Side-chain swaps in a minibinder against a PrtN family protein

The starting design was a 94-residue minibinder that laid two helices against its target, a pyocin activator PrtN family protein from Roseobacteraceae.

Target sequence: MQTIFMLMGRYDARVMVPLEAVRQDFFPELSLNLLKTKTDSGEIPLVVTRLGSSQKSGRMVHVKDLADFLDEQVKKARTEARRKAA

Starting design: SEEEDDDEMIDIGGELQELGLDPEERREVGRAAVAWLRAVMAGEDVVDEIRRVIRVAKKLRRRARRRGDRDKVRRLNRILRRLRRILRRAEAAQ

Computed backbone of the complex, before any changes:
């Protein structure tokens, strides 16, 4: 089972979720501006979409892209924990 | 292994969402799932987050019992057994 299924209830079955909601859930240590910078640069490889062209247009994350990102982060965190424990 | 338990937790989270939950119940499961995912990604101990999932599953079971939904109770009993095994392994690793 992939993380997409466990996330569907978190965001009221929405397909697109505001980046701020993702920040609160998964990056509470980062400001929104810093998260924008890191996702724009690819340092955080989370796919982010703007729904419009204006400065006010919200940055959104497709739940499938979030799930893919989280699956990779879980794998990476466990690999890193094993190496540090050695 | 931790990887097997992580996969099992993800499976359980999805199974909980497939129980035909009302919107508030779905949000409760989702919040617990997010808390667990965050802890795993941070490399933190997950005992408290597994206990939170257990509390949510127990709450869902109480509601299913009051509603007479025997199939949902049976499914939740199986989920709780799996969660308790994962919890014991996580506690042993503390």
């Amino acid at each position: 089972m992939q993380t997409i299924f466990m996330l569907m209830g978190r965001y009221d079955a929405r397909v697109m979720v505001p980046l701020e909601a993702v920040r609160q859930d998964f990056f509470p240590e980062l400001s929104l501006n810093l998260l924008k910078t890191k996702t724009d640069s690819g340092e955080i490889p989370l796919v982010v979409t703007r729904l419009g062209s204006s400065q006010k247009s919200g940055r959104m994350v497709h739940v499938k892209d979030l799930a893919d990102f989280l699956d990779e982060q879980v794998k990476k965190a466990r690999t890193e924990a094993r190496r540090k424990a050695a | 292994s931790e990887e097997e338990d992580d996969d099992e937790m993800i499976d359980i989270g999805g199974e909980l969402q497939e129980l035909g939950l009302d919107p508030e119940e779905r949000r409760e499961v989702g919040r617990a799932a997010v808390a667990w995912l965050r802890a795993v990604m941070a490399g933190e101990d997950v005992v408290d987050e597994i206990r939170r999932v257990i509390r949510v599953a127990k709450k869902l079971r109480r509601r299913a019992r009051r509603r007479g939904d025997r199939d949902k109770v049976r499914r939740l009993n199986r989920i709780l057994r799996r969660l308790r095994r994962i919890l014991r392994r996580a506690e042993a690793a503390q």

Binder helix 1 paired acidic side chains with target Arg78 and Arg82 and packed around target Met6. Helix 2 stretched from target Gly9 and Asp12, across Phe26, to a largely hydrophobic patch at Leu70, Gln73 and Val74. Every structure here was predicted, and every effect came from comparing modelled interfaces, with nothing measured. Swaps always refer to binder residues.

1. With Ile10Phe and Arg26Phe applied, predicted binding went down sharply. Ile10, in helix 1, had packed against target Met1, Gln2, Thr3 and Met6, and Arg26, in helix 2, against target Gly9. The design had no reliable placement on the target, so neither ring could be judged separately.

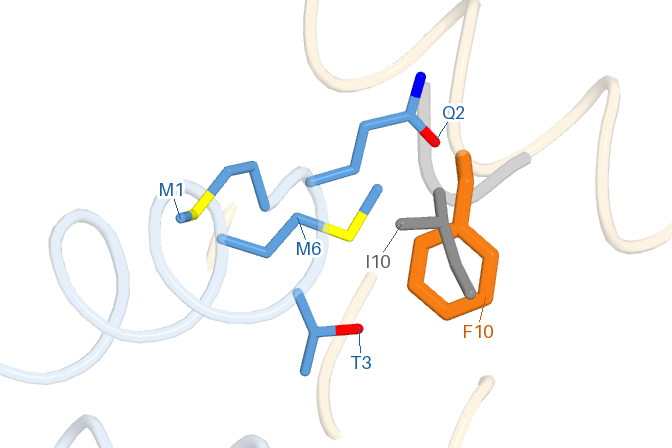
Ile10Phe near target Met1, Gln2, Thr3 and Met6, with the old side chain gray, the new one orange and target residues blue. Each close-up shows one of several predicted models, with close polar atoms joined by dashes; the discussion ignores those that don't recur across predictions.

2. Gln17Ala with Leu37Trp: probably a far worse binder, by prediction. Gln17, in helix 1, had hydrogen-bonded to the backbone of target Met6, while Leu37, in helix 2, lay against target Met6 and Phe26. Alanine cannot make that bond and tryptophan may have crowded the interface; no dependable complex emerged.

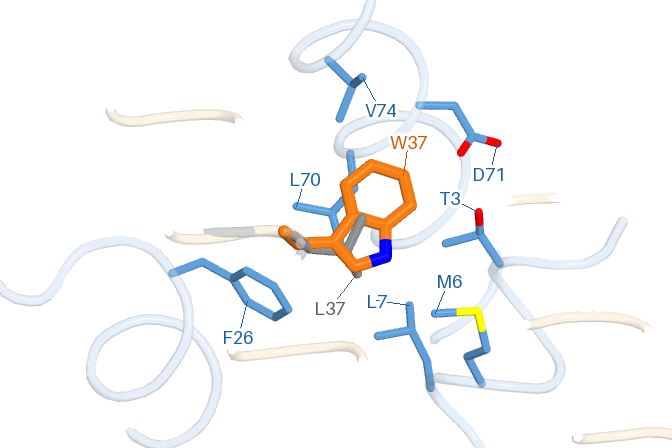
Leu37Trp near target Met6, Phe26 and Leu70.

3. Given Asp6Trp, Gly14Phe and Gln17Met, the design was expected to fall far short of the running best. These helix 1 swaps removed the groups bonding to target Arg78 and the Met6 backbone, and put a ring where glycine had grazed target Met1, Phe5 and Met6. The binding arrangement became uncertain.

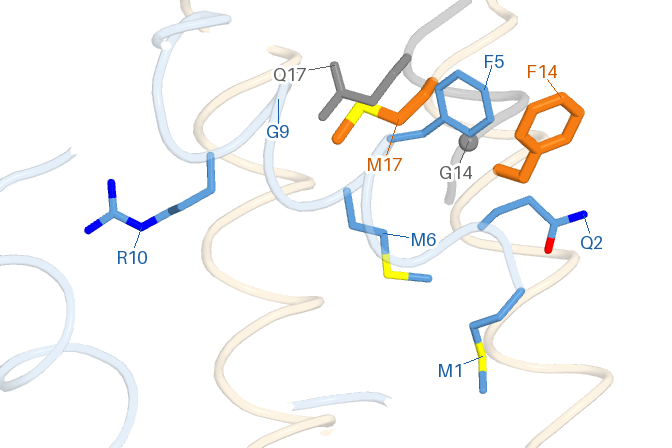
Gln17Met and Gly14Phe near target Phe5, Met6 and Gly9.

4. With Met9Trp, Ile10Met and Arg27His, modelled binding dropped steeply, and the design found no convincing position. Met9 had only brushed target Met6, beside the more engaged Ile10. Histidine, usually uncharged, would be a poor substitute in Arg27's salt bridge from helix 2 to target Asp12.

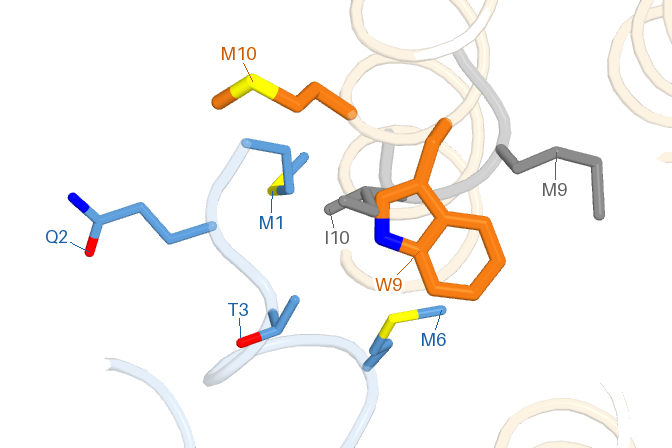
Ile10Met and Met9Trp, laid onto the earlier pose, near target Met1, Thr3 and Met6.

5. Arg26Phe, Arg31Val and Met41Ile: a predicted better binder. Along helix 2, Phe26 covered target Met8 as well as Gly9, and Val31 packed against target Arg10, which Arg31 had hardly reached. Ile41 kept target Leu70 and Gln73 and traded target Phe26 for Val74. Elsewhere, binder Glu3 settled against target Arg78 and Gln17 left target Met6. Added hydrophobic packing and less positive charge near target Arg10 may both have helped. All three swaps were carried forward.

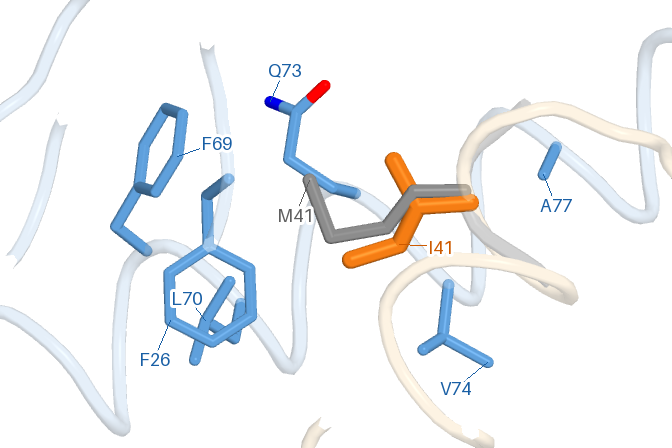
Met41Ile near target Phe26, Leu70, Gln73 and Val74.

6. Given Asp6Tyr and Arg38Lys, predicted binding fell well below the running best. Tyr6 exchanged a salt bridge to target Arg78 for packing on Arg78 and Val74. Lys38, in helix 2, gripped target Asp25 and Phe26 more closely than arginine had, adding a backbone hydrogen bond, but binder Val34 lost target Asp25. The new contacts evidently did not compensate.

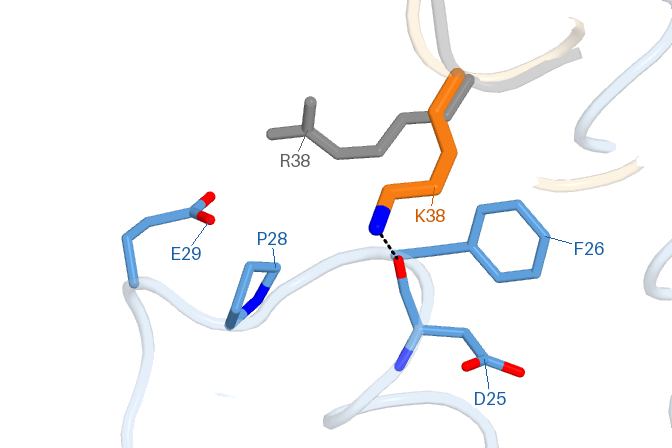
Arg38Lys near target Asp25, Phe26 and Pro28.

7. With Glu2Val and Phe26Tyr, computed binding went down. Position 2 had no stable target contact before or after, and tyrosine covered target Met8 and Gly9 as phenylalanine had. Binder Ile10 gained target Met1, but Arg27 lost its salt bridge to target Asp12, a possible cause.

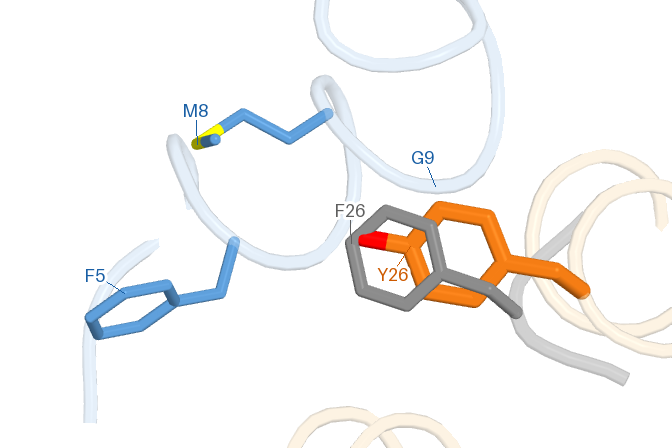
Phe26Tyr near target Phe5, Met8 and Gly9.

8. Met9Phe with Ile41Tyr: a far worse binder in the prediction, with no trustworthy placement. Met9 had been marginal, whereas Ile41 had nestled against target Leu70, Gln73 and Val74. A long, polar-tipped ring may have fitted that patch poorly.

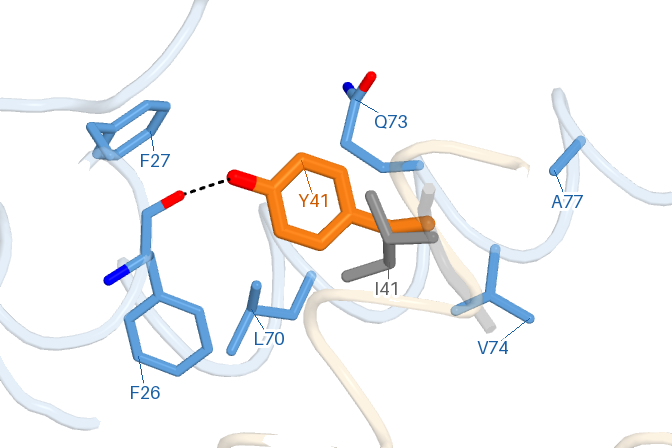
Ile41Tyr near target Leu70, Gln73 and Val74.

9. Given Phe26Tyr, Val34Ile and Arg38Gln, the design was expected to trail the running best. Tyr26 kept the same partners. Ile34, in helix 2, retained target Arg10 and Phe26, gained Met6 and Leu7, and lost Asp25, whose backbone Gln38 now hydrogen-bonded. These contacts did not explain the decline, though both designs with Tyr26 had slipped.

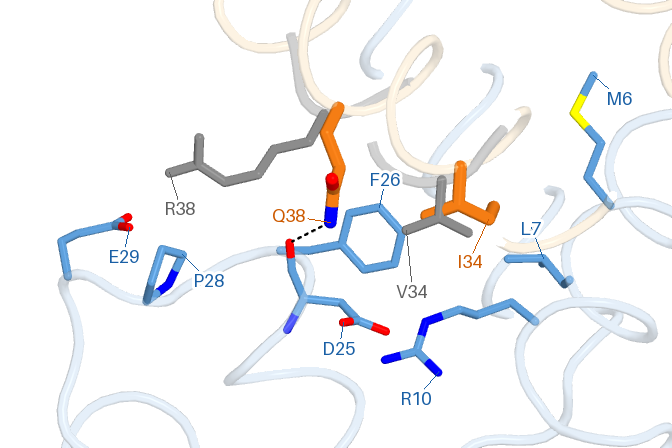
Val34Ile and Arg38Gln near target Leu7, Arg10, Asp25 and Phe26.

10. With Gly13Leu, Val34Ala and Ile41Met, predicted binding plunged and the complex was left unresolved. Leucine added bulk where helix 1 skimmed target Met6, and alanine shortened a side chain resting on target Arg10, Asp25 and Phe26. Methionine at 41 had been tolerated at the start, which cast more suspicion on the other two.

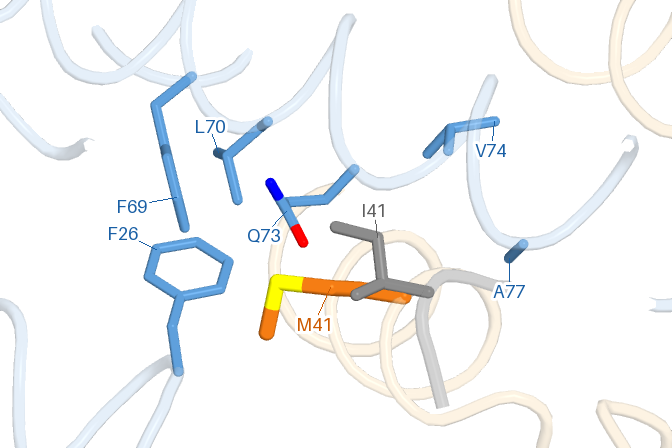
Ile41Met near target Leu70, Gln73 and Val74.

11. Gln17Tyr, Val31Thr and Leu37Met: a much poorer binder, as modelled. Tyr17 stayed against target Phe5 but lacked the backbone hydrogen bond Gln17 had been making there. The more polar Thr31 scarcely met target Arg10. Met37 shifted from target Met6 to Thr3 and Leu70, while binder Ile41 lost Leu70, suggesting disrupted packing along helix 2.

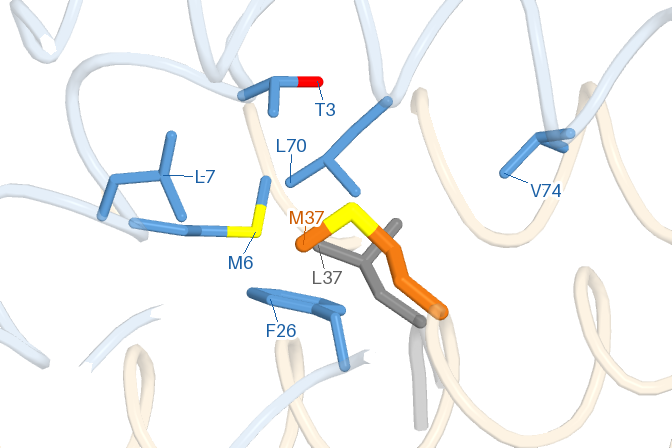
Leu37Met near target Thr3, Met6 and Leu70.

12. Given Asp11Thr, Gly30Thr and Arg38Met, the design was expected to lag far behind the running best, and its position was uncertain. All three original residues had made only glancing contacts: Asp11 with target Met1, Gly30 with target Met6, Gly9 and Arg10, and Arg38 with target Asp25 and Phe26. Glycine may have let helix 2 approach more closely than threonine could.

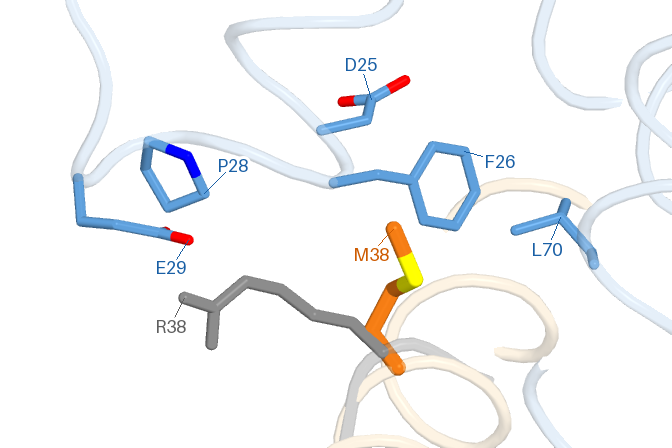
Arg38Met, laid onto the earlier pose, near target Asp25 and Phe26.

13. With Arg27Lys, Val31Tyr and Val34Ile, modelled binding declined. Lys27 preserved the salt bridge to target Asp12, and Tyr31 added a hydrogen bond to its packing on target Arg10. Ile34 again traded target Asp25 for Met6 and Leu7. The contacts gave no clear cause, but both designs with Ile34 had lost ground.

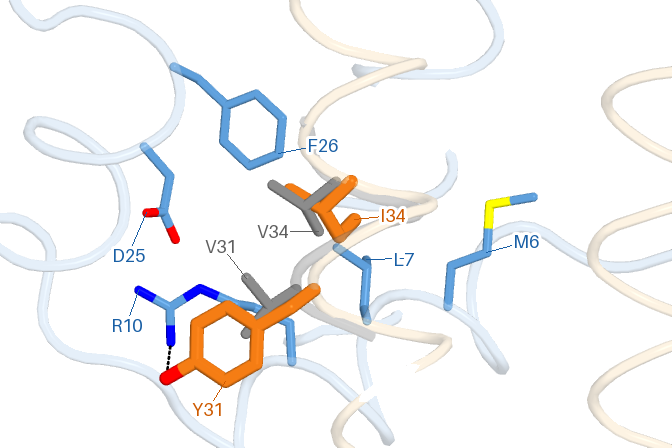
Val34Ile and Val31Tyr near target Leu7, Arg10 and Phe26.

14. Arg27Thr with Val34Trp: a predicted far weaker binder, lacking a credible pose. Threonine could not form the salt bridge to target Asp12, and tryptophan was probably too large for valine's place among target Arg10, Asp25 and Phe26.

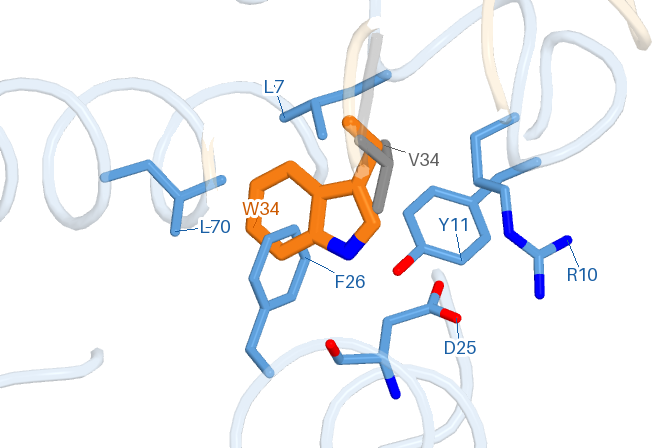
Val34Trp, laid onto the earlier pose, near target Arg10, Asp25 and Phe26.

15. Given Ile10Phe and Gln17Leu, the design was expected to surpass the running best by a wide margin. In helix 1, Phe10 kept isoleucine's contact with target Met6, and Leu17 stayed on target Phe5 without glutamine's hydrogen bond. Binder Asp6 lost its salt bridge to target Arg78, and Val40 lost target Val74. A better hydrophobic fit was plausible, though the contacts alone did not account for the gain. Both swaps were carried forward. Phe10 had also appeared in design 1, so its setting seemed to matter.

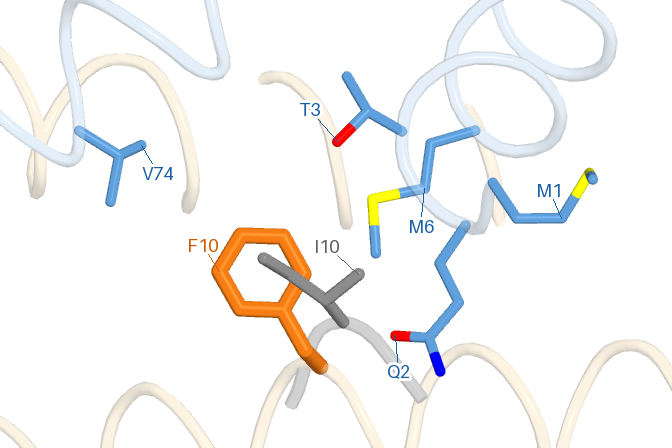
Ile10Phe near target Met1, Thr3 and Met6.

16. With Gly13Asp, Leu17Tyr and Leu37Lys, predicted binding fell heavily, leaving no reliable complex. Gly13 had no lasting target contact, but Leu17 had lain against target Phe5 and Leu37 against target Leu70. Burying lysine's charge on that nonpolar surface would probably be costly.

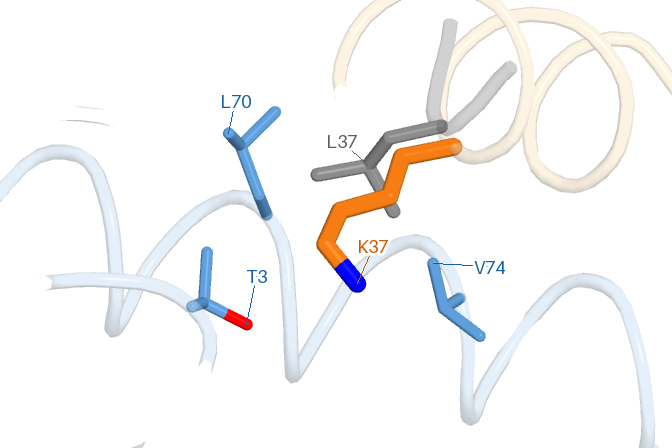
Leu37Lys near target Thr3, Leu70 and Val74.

17. Leu17Arg, Phe26Leu and Gly30Phe: a far worse binder by computation, and one that could not be placed with confidence. The swaps brought charge beside target Phe5, removed the ring over target Met8 and Gly9, and added bulk where glycine skirted target Met6, Gly9 and Arg10. Any of these could have been responsible.

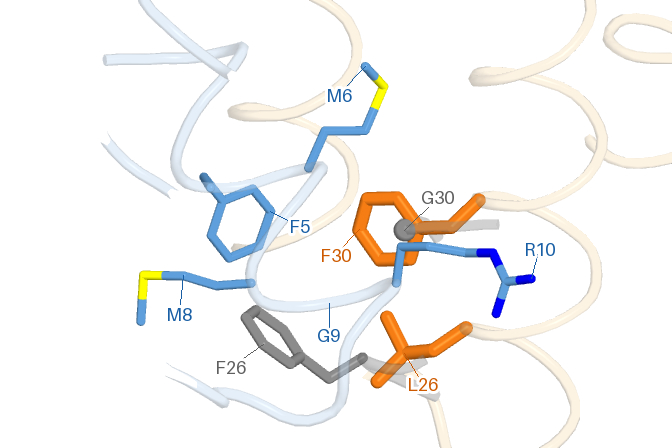
Gly30Phe and Phe26Leu near target Met6, Met8, Gly9 and Arg10.

18. Given Val34Ala, Leu37Val and Ile41Leu, predicted binding fell far short of the running best. Ala34 lost target Asp25 and Leu41 lost target Leu70, although Val37 added target Phe26 and Val74. Binder Glu2 and Asp6 replaced Asp7 in pairing with target Arg78, while Arg27 and Val31 lost target Asp12 and Arg10. The altered helix 2 face seemed to have reseated the binder.

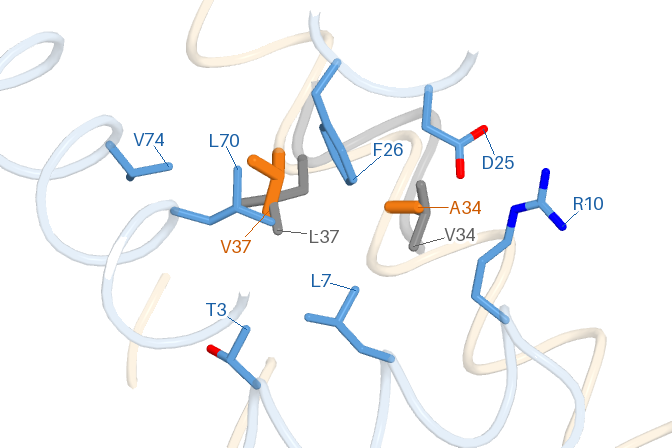
Val34Ala and Leu37Val near target Arg10, Phe26, Leu70 and Val74.

19. With Glu3Val, Val34Ala and Ile41Ala, computed binding went down markedly. Val3 still touched target Arg78 but lost the salt bridges to it and Arg82. Ala34 kept only target Arg10, and Ala41 barely reached the Leu70 patch. Binder Val40 regained target Val74, apparently too little to offset the lost charge pairing and packing.

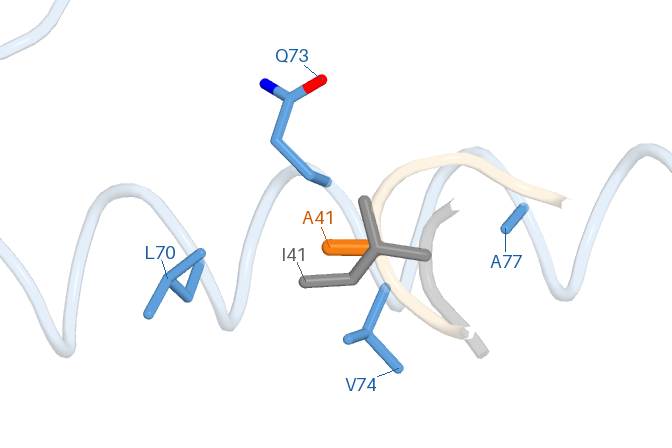
Ile41Ala near target Leu70, Gln73, Val74 and Ala77.

The overall best was design 15, carrying Ile10Phe, Gln17Leu, Arg26Phe, Arg31Val and Met41Ile. Its modelled interface was confident, and it was predicted to bind far better than the start.

Final design: SEEEDDDEMFDIGGELLELGLDPEEFREVGVAAVAWLRAVIAGEDVVDEIRRVIRVAKKLRRRARRRGDRDKVRRLNRILRRLRRILRRAEAAQ

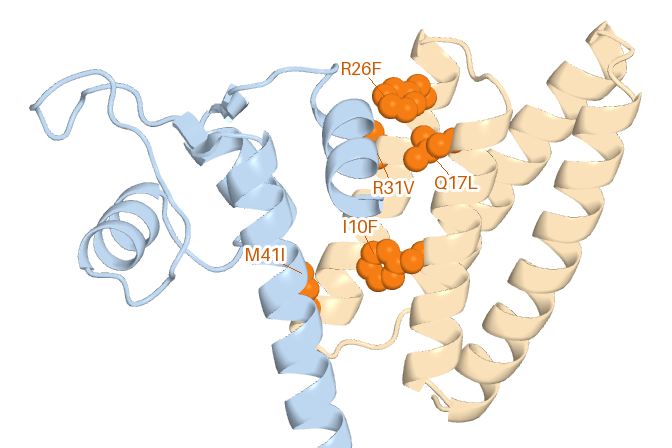
The final complex, with the target pale blue, the binder pale orange and side chains that differ from the start as orange spheres.

The predictions favored a closely fitted hydrophobic face, though every swap was made alongside others. On helix 1, that meant Phe10 on target Met6 and Leu17 on target Phe5. On helix 2, it meant an aromatic Phe26 over target Met8 and Gly9, a small Ala33 by target Met6, and aliphatic side chains of matching size: Val31 on target Arg10, Val34 among target Arg10, Asp25 and Phe26, and Leu37 and Ile41 at the target's Leu70 patch. Complementary charges flanked this face, with binder Glu3 and Asp7 meeting target Arg78, Glu3 also reaching Arg82, and binder Arg27 meeting target Asp12.

The predictions argued against replacing binder Gly13, Gly14 or Gly30, enlarging or shrinking positions 34, 37 and 41, and putting charge at 17 or 37. Extra hydrogen bonds from positions 31 and 38 brought no predicted gain in the designs that made them.